# A minibinder against a DUF3168 domain-containing protein

Target, a DUF3168 domain-containing protein from Betaproteobacteria: MSLFALVKASPACTALLGANPVRLFEFGTAPELQTLPYATYQELYVRPANVLEGAPSTDHVKYQIDLWSTTATEARALGKAIRRAIDSVGIVTFFQNTFDHEARLYRITLHYHQLERIEP

Starting minibinder, 92 residues: SPPAEARARIIRAARELAASPPPPDEIIMVEDLGPGVSEEFLALVLFYVRRPSARARRRLERFLARQSLEQLRRYERGVERIRELMERARRR

The site lay mainly on the target's strands, including the stretches I91–F95 and H111–L115, bordered by helical residues such as R83 and D87. The binder met it with a loop and with helices 2 and 3. All structures and effects on binding described here were computed, not measured. Each round mutated the template, meaning the best binder so far.

## The contact helices and the neighboring loop

Round 1 tested R59Y in helix 3, where the arginine hydrogen-bonded to the backbone of target A49 and packed against target V51 and L115. The mutation made little difference to predicted binding, and the template stood. Tyrosine rested on target A49, T58 and L115 and hydrogen-bonded to T58, perhaps offsetting losses elsewhere, including the salt bridge from binder R50 to target D87.

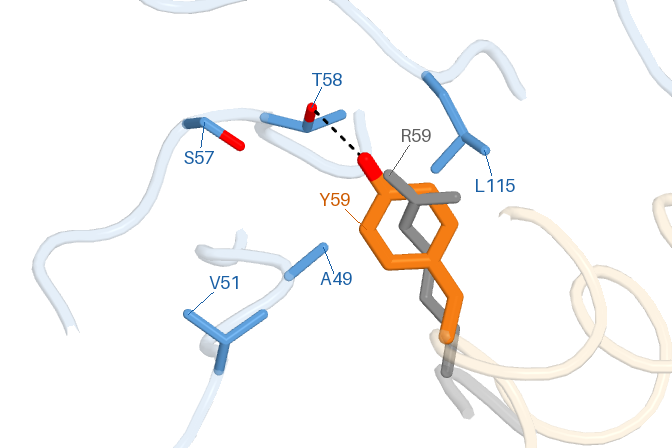
R59Y near target A49, V51, T58 and L115, with the old side chain gray, the new one orange and target residues blue. Each close-up shows one of several predicted models, with close polar atoms joined by dashes; the description keeps to bonds found in a majority of the models.

Round 2 introduced R50Y in helix 2, replacing the arginine that paired with target D87 and lay against target I91. Applied to the template, it strongly disfavored predicted binding and was discarded. No reliable pose emerged. A rigid, neutral ring may be a poor substitute for a flexible chain that offers both packing and a polar tip.

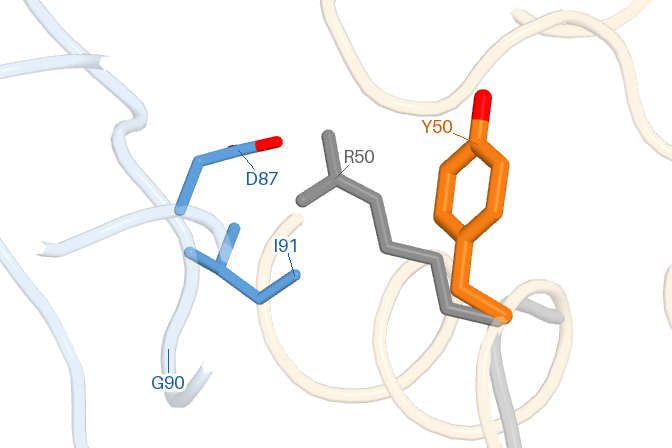
R50Y overlaid on the template's pose, beside target D87, G90 and I91.

In round 3, E40Q neutralized a helix 2 glutamate that formed a salt bridge with target R47. The modelled interface was plausibly less stable, so E40 stayed. Glutamine only grazed target H60, and binder R58 and R59 lost their hold on target V51. The amide apparently supplied little in exchange for the ion pair.

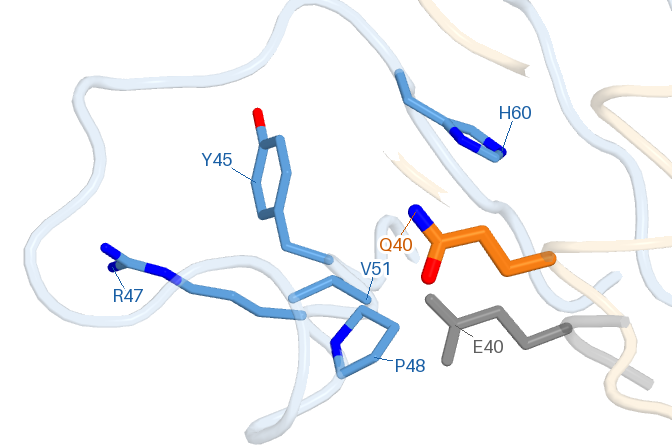
E40Q with target Y45, R47 and H60.

Round 4 made E31H in the loop, where the glutamate brushed target F94. Predicted affinity was flat, and the template was unchanged. Histidine made the same marginal contact, suggesting that neither side chain contributed much.

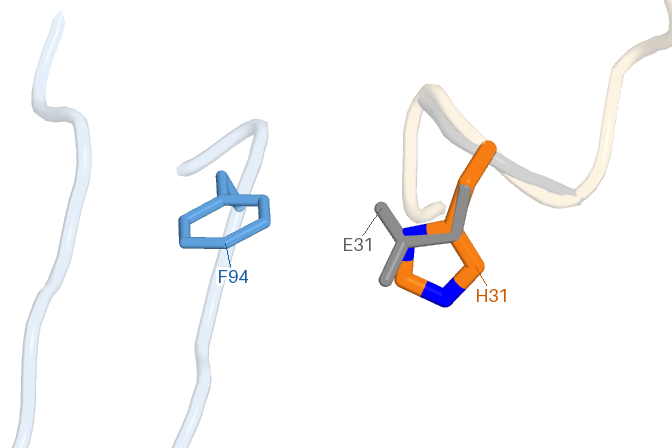
E31H beside target F94.

Round 5 tested A43Y at a helix 2 alanine seated against target H113. This binder was expected to bind far less avidly than the template and was dropped. It could not be placed with confidence, probably because a tyrosine ring did not fit where a methyl group had sufficed.

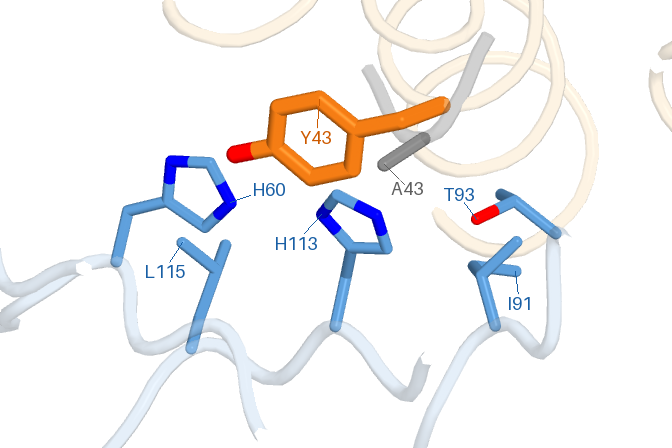
A43Y among target H60, I91, T93, H113 and L115.

## The loop and helix 2 around target I91–F95

Round 6 combined D25S/I27F/E39D/R57E. In the loop, D25 made a backbone hydrogen bond to target R83 and a salt bridge with target R84, while I27 packed against target R83 and V92. E39 in helix 2 paired with target K62 and hydrogen-bonded to target T93 and H111. R57 in helix 3 had no lasting contact.

Against the template, predicted binding was stronger, and this variant became the new template. The shorter D39 retained target K62 and T93 but exchanged H111 for H113 as a hydrogen-bond partner. F27 lay on target R83, binder L44 reached target H60, and neither S25 nor E57 held a steady contact. Helix 2 may have seated better, but no single mutation could be credited.

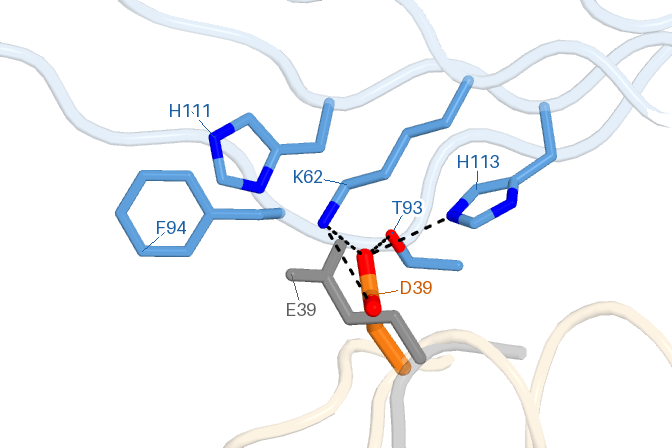
E39D with target K62, T93, H111 and H113.

Round 7 turned to L46F, at a helix 2 leucine resting on target I91. It hurt predicted binding and was not kept. Phenylalanine still touched I91, but binder L44 lost target H60, as though the larger ring had shifted the helix.

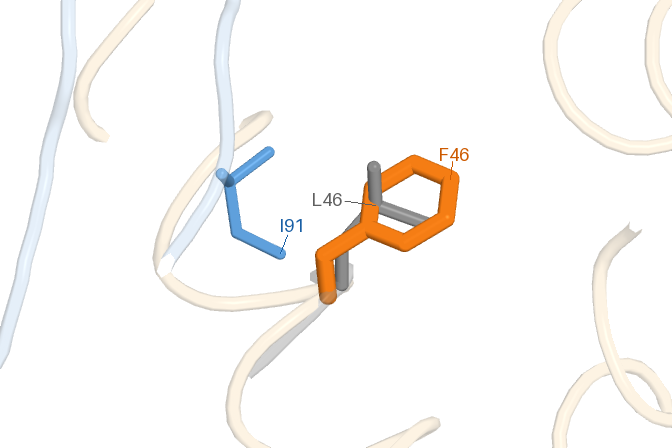
L46F against target I91.

Round 8 tried L46V at the same leucine on target I91. Applied to the template, it disfavored predicted binding, so leucine remained. Valine kept the contact, but binder R50 no longer packed against I91. With both larger and smaller hydrophobic residues faring worse, the position seemed to depend on shape.

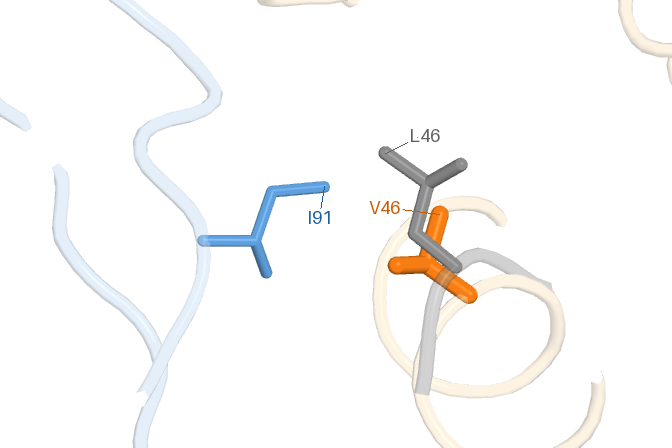
L46V against target I91.

In round 9, E40I again replaced the partner of target R47. The modelled interface was plausibly as stable as before, and the template stood. Isoleucine packed against target Y45. This hydrophobic contact may have repaid the lost salt bridge in a way that glutamine, on the earlier template, had not.

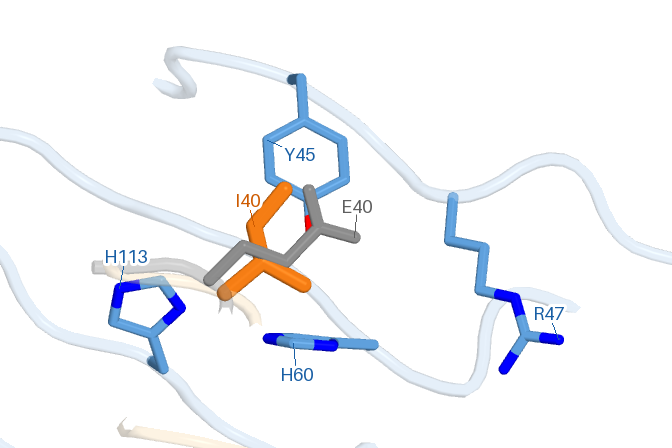
E40I with target Y45, R47, H60 and H113.

Round 10 made M29D at a loop methionine lying on target F94 and F95. Predicted affinity rose, and the mutation entered the template. Aspartate only skimmed target T93–F95, but binder F27 gained target T93 and F94, and binder E31 settled against F94. Removing methionine may have made room for these neighbors. The salt bridge from binder R50 to target D87 disappeared, so that pairing seemed dispensable.

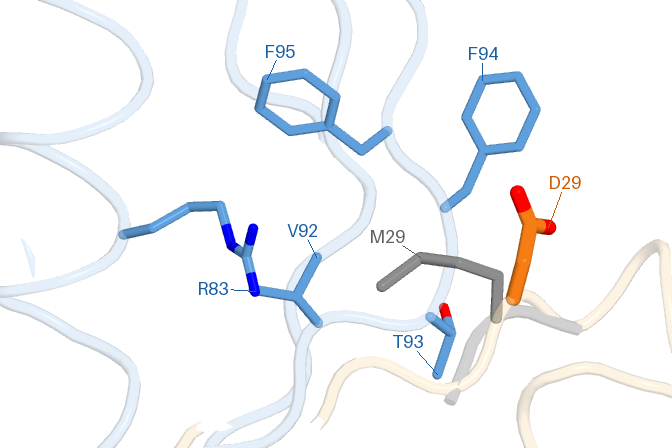
M29D near target R83, V92, T93, F94 and F95.

## Polar and hydrophobic contacts of helices 2 and 3

Round 11 combined D39N/E40Q/R58H/R59Q. The two acids formed salt bridges with target K62 and R47, respectively. Both arginines touched target V51, and R59 also bonded to the backbone of target A49. The variant was expected to bind much less avidly than the template and was set aside. It had no dependable pose. Losing both salt bridges was a plausible cause, although the helix 3 mutations could have contributed.

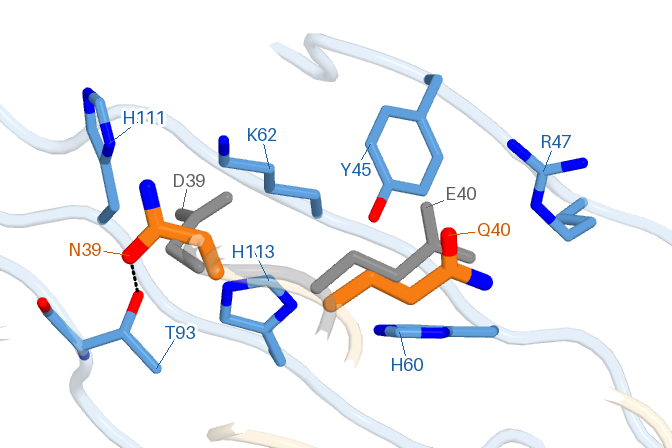
D39N/E40Q with target R47, K62, T93 and H113.

Round 12 tested R58K alone, at the helix 3 arginine touching target V51. Against the template, predicted binding was equivalent, and arginine was retained. Lysine made the same contact, presumably because both residues have a long aliphatic stem.

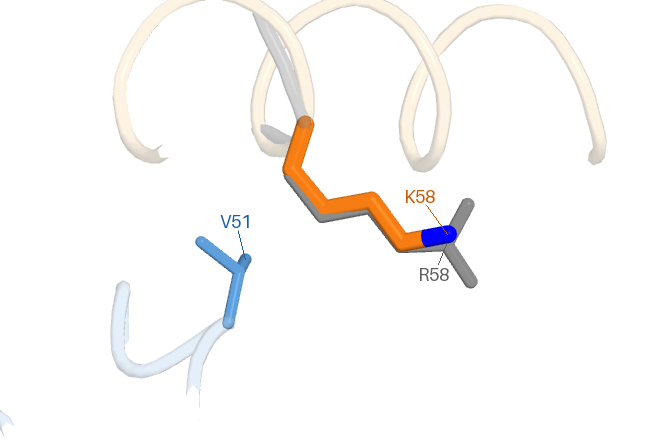
R58K beside target V51.

Round 13 introduced I28K/L46N/F47T/R51A. In the binder's loops, I28 grazed target V92 and T93, and R51 grazed target V89. In helix 2, L46 lay on target I91, while F47 spanned target H60, I91, H113, Q114 and L115. The set badly hurt predicted binding and was discarded. No convincing pose was found. Putting small polar residues at 46 and 47 probably stripped the hydrophobic center, but the individual effects were not separated.

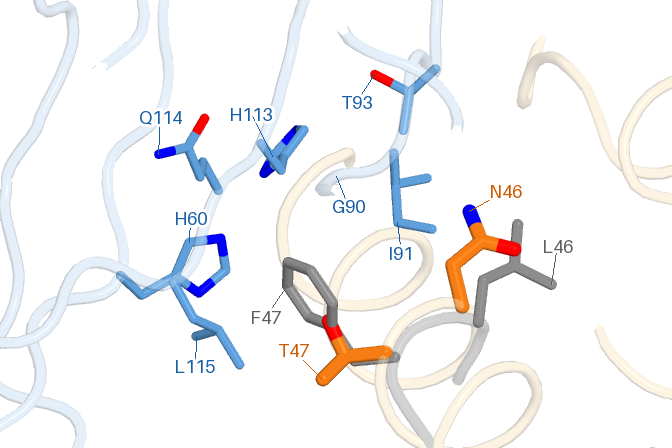
L46N/F47T overlaid on the template's pose, near target H60, I91, H113 and L115.

Round 14 made R55F in helix 3, where the arginine lay along target V51, L52 and A55. Applied to the template, it disfavored predicted binding and was not adopted. The ring packed against target T58 instead. Binder R58 and R59 left target V51, and R59 switched its backbone hydrogen bond from target A49 to R47. The ring may have suited this edge less well than a flexible chain.

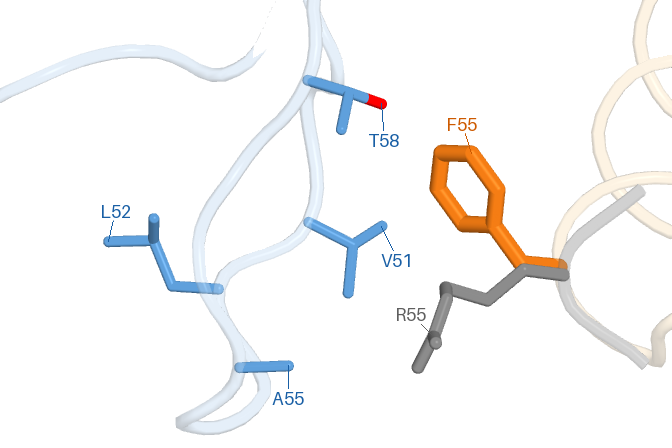
R55F with target V51, L52, A55 and T58.

## Helix 4 and the loop beside target R83

Round 15 tested M86L in helix 4, at a residue with no steady target contact. The modelled interface was plausibly more stable, and the variant became the template. Leucine also made no lasting contact, so any effect was presumably indirect. Binder P24 gained target S88, binder S25 made a backbone hydrogen bond to target R83, and binder R59 met target L115. R58 and R59 again left target V51, so that loss alone was unlikely to explain round 14.

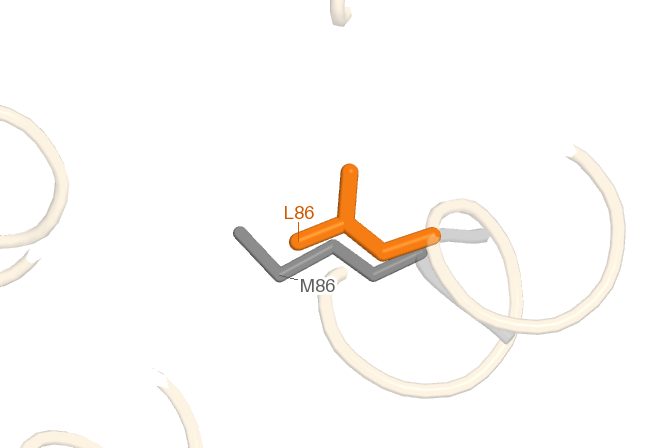
M86L, with no target residue close enough to be drawn.

Round 16 made E26N at a loop glutamate that brushed target R83. Predicted affinity fell, and E26 stayed. Asparagine lightly touched target D87, I91 and V92. Binder R51 bonded to the backbone of target S88, and binder R55 and R58 touched target V51, but the contacts gained in round 15 vanished. The acid may have helped hold the loop near the positively charged target R83.

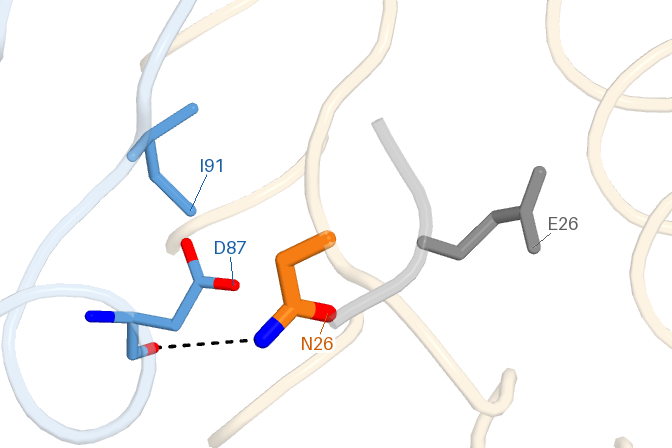
E26N near target D87 and I91.

## What the target asks of a binder

The best design came from round 15. It carried D25S/I27F/M29D/E39D/R57E/M86L and was predicted to bind far better than the starting binder, with a confidently modelled interface.

Final sequence: SPPAEARARIIRAARELAASPPPPSEFIDVEDLGPGVSDEFLALVLFYVRRPSARAERRLERFLARQSLEQLRRYERGVERIRELLERARRR

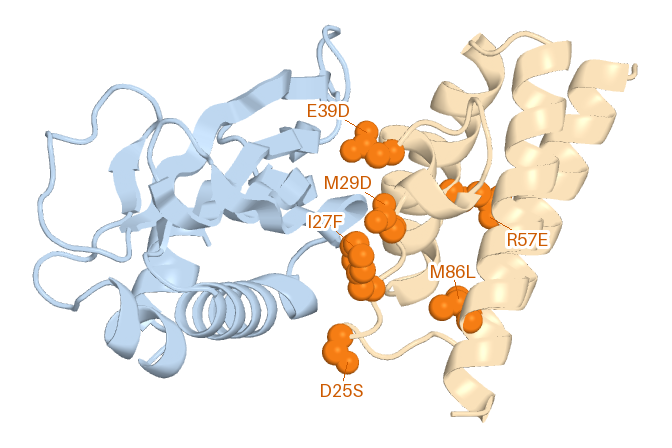
The final complex, with the target pale blue, the binder pale orange and side chains that differ from the start as orange spheres.

The predictions favored a closely fitted helix 2, with a small alanine at 43 against target H113, leucine at 46 on target I91, and F47 spread across target H60, I91 and H113–L115. Around this center they favored an acid at 39 facing target K62, and arginine at 50 lying on target I91 and bonding to the backbone of target D87 and G90. Position 40 accepted either glutamate for target R47 or isoleucine for target Y45.

In the loop, the favored arrangement placed F27 over target R83 and V92–F95, with aspartate at 29, glutamate at 26 and a backbone hydrogen bond from V30 to target T93. Positions 31, 58 and 59 tolerated the single substitutions tried, and leucine was preferred to methionine at 86, away from the interface. The predictions argued against aromatic rings at 43, 46, 50 and 55, valine at 46, and amides at 26 and 40. They also disfavored the combinations that neutralized both helix 2 acids or made 46 and 47 polar.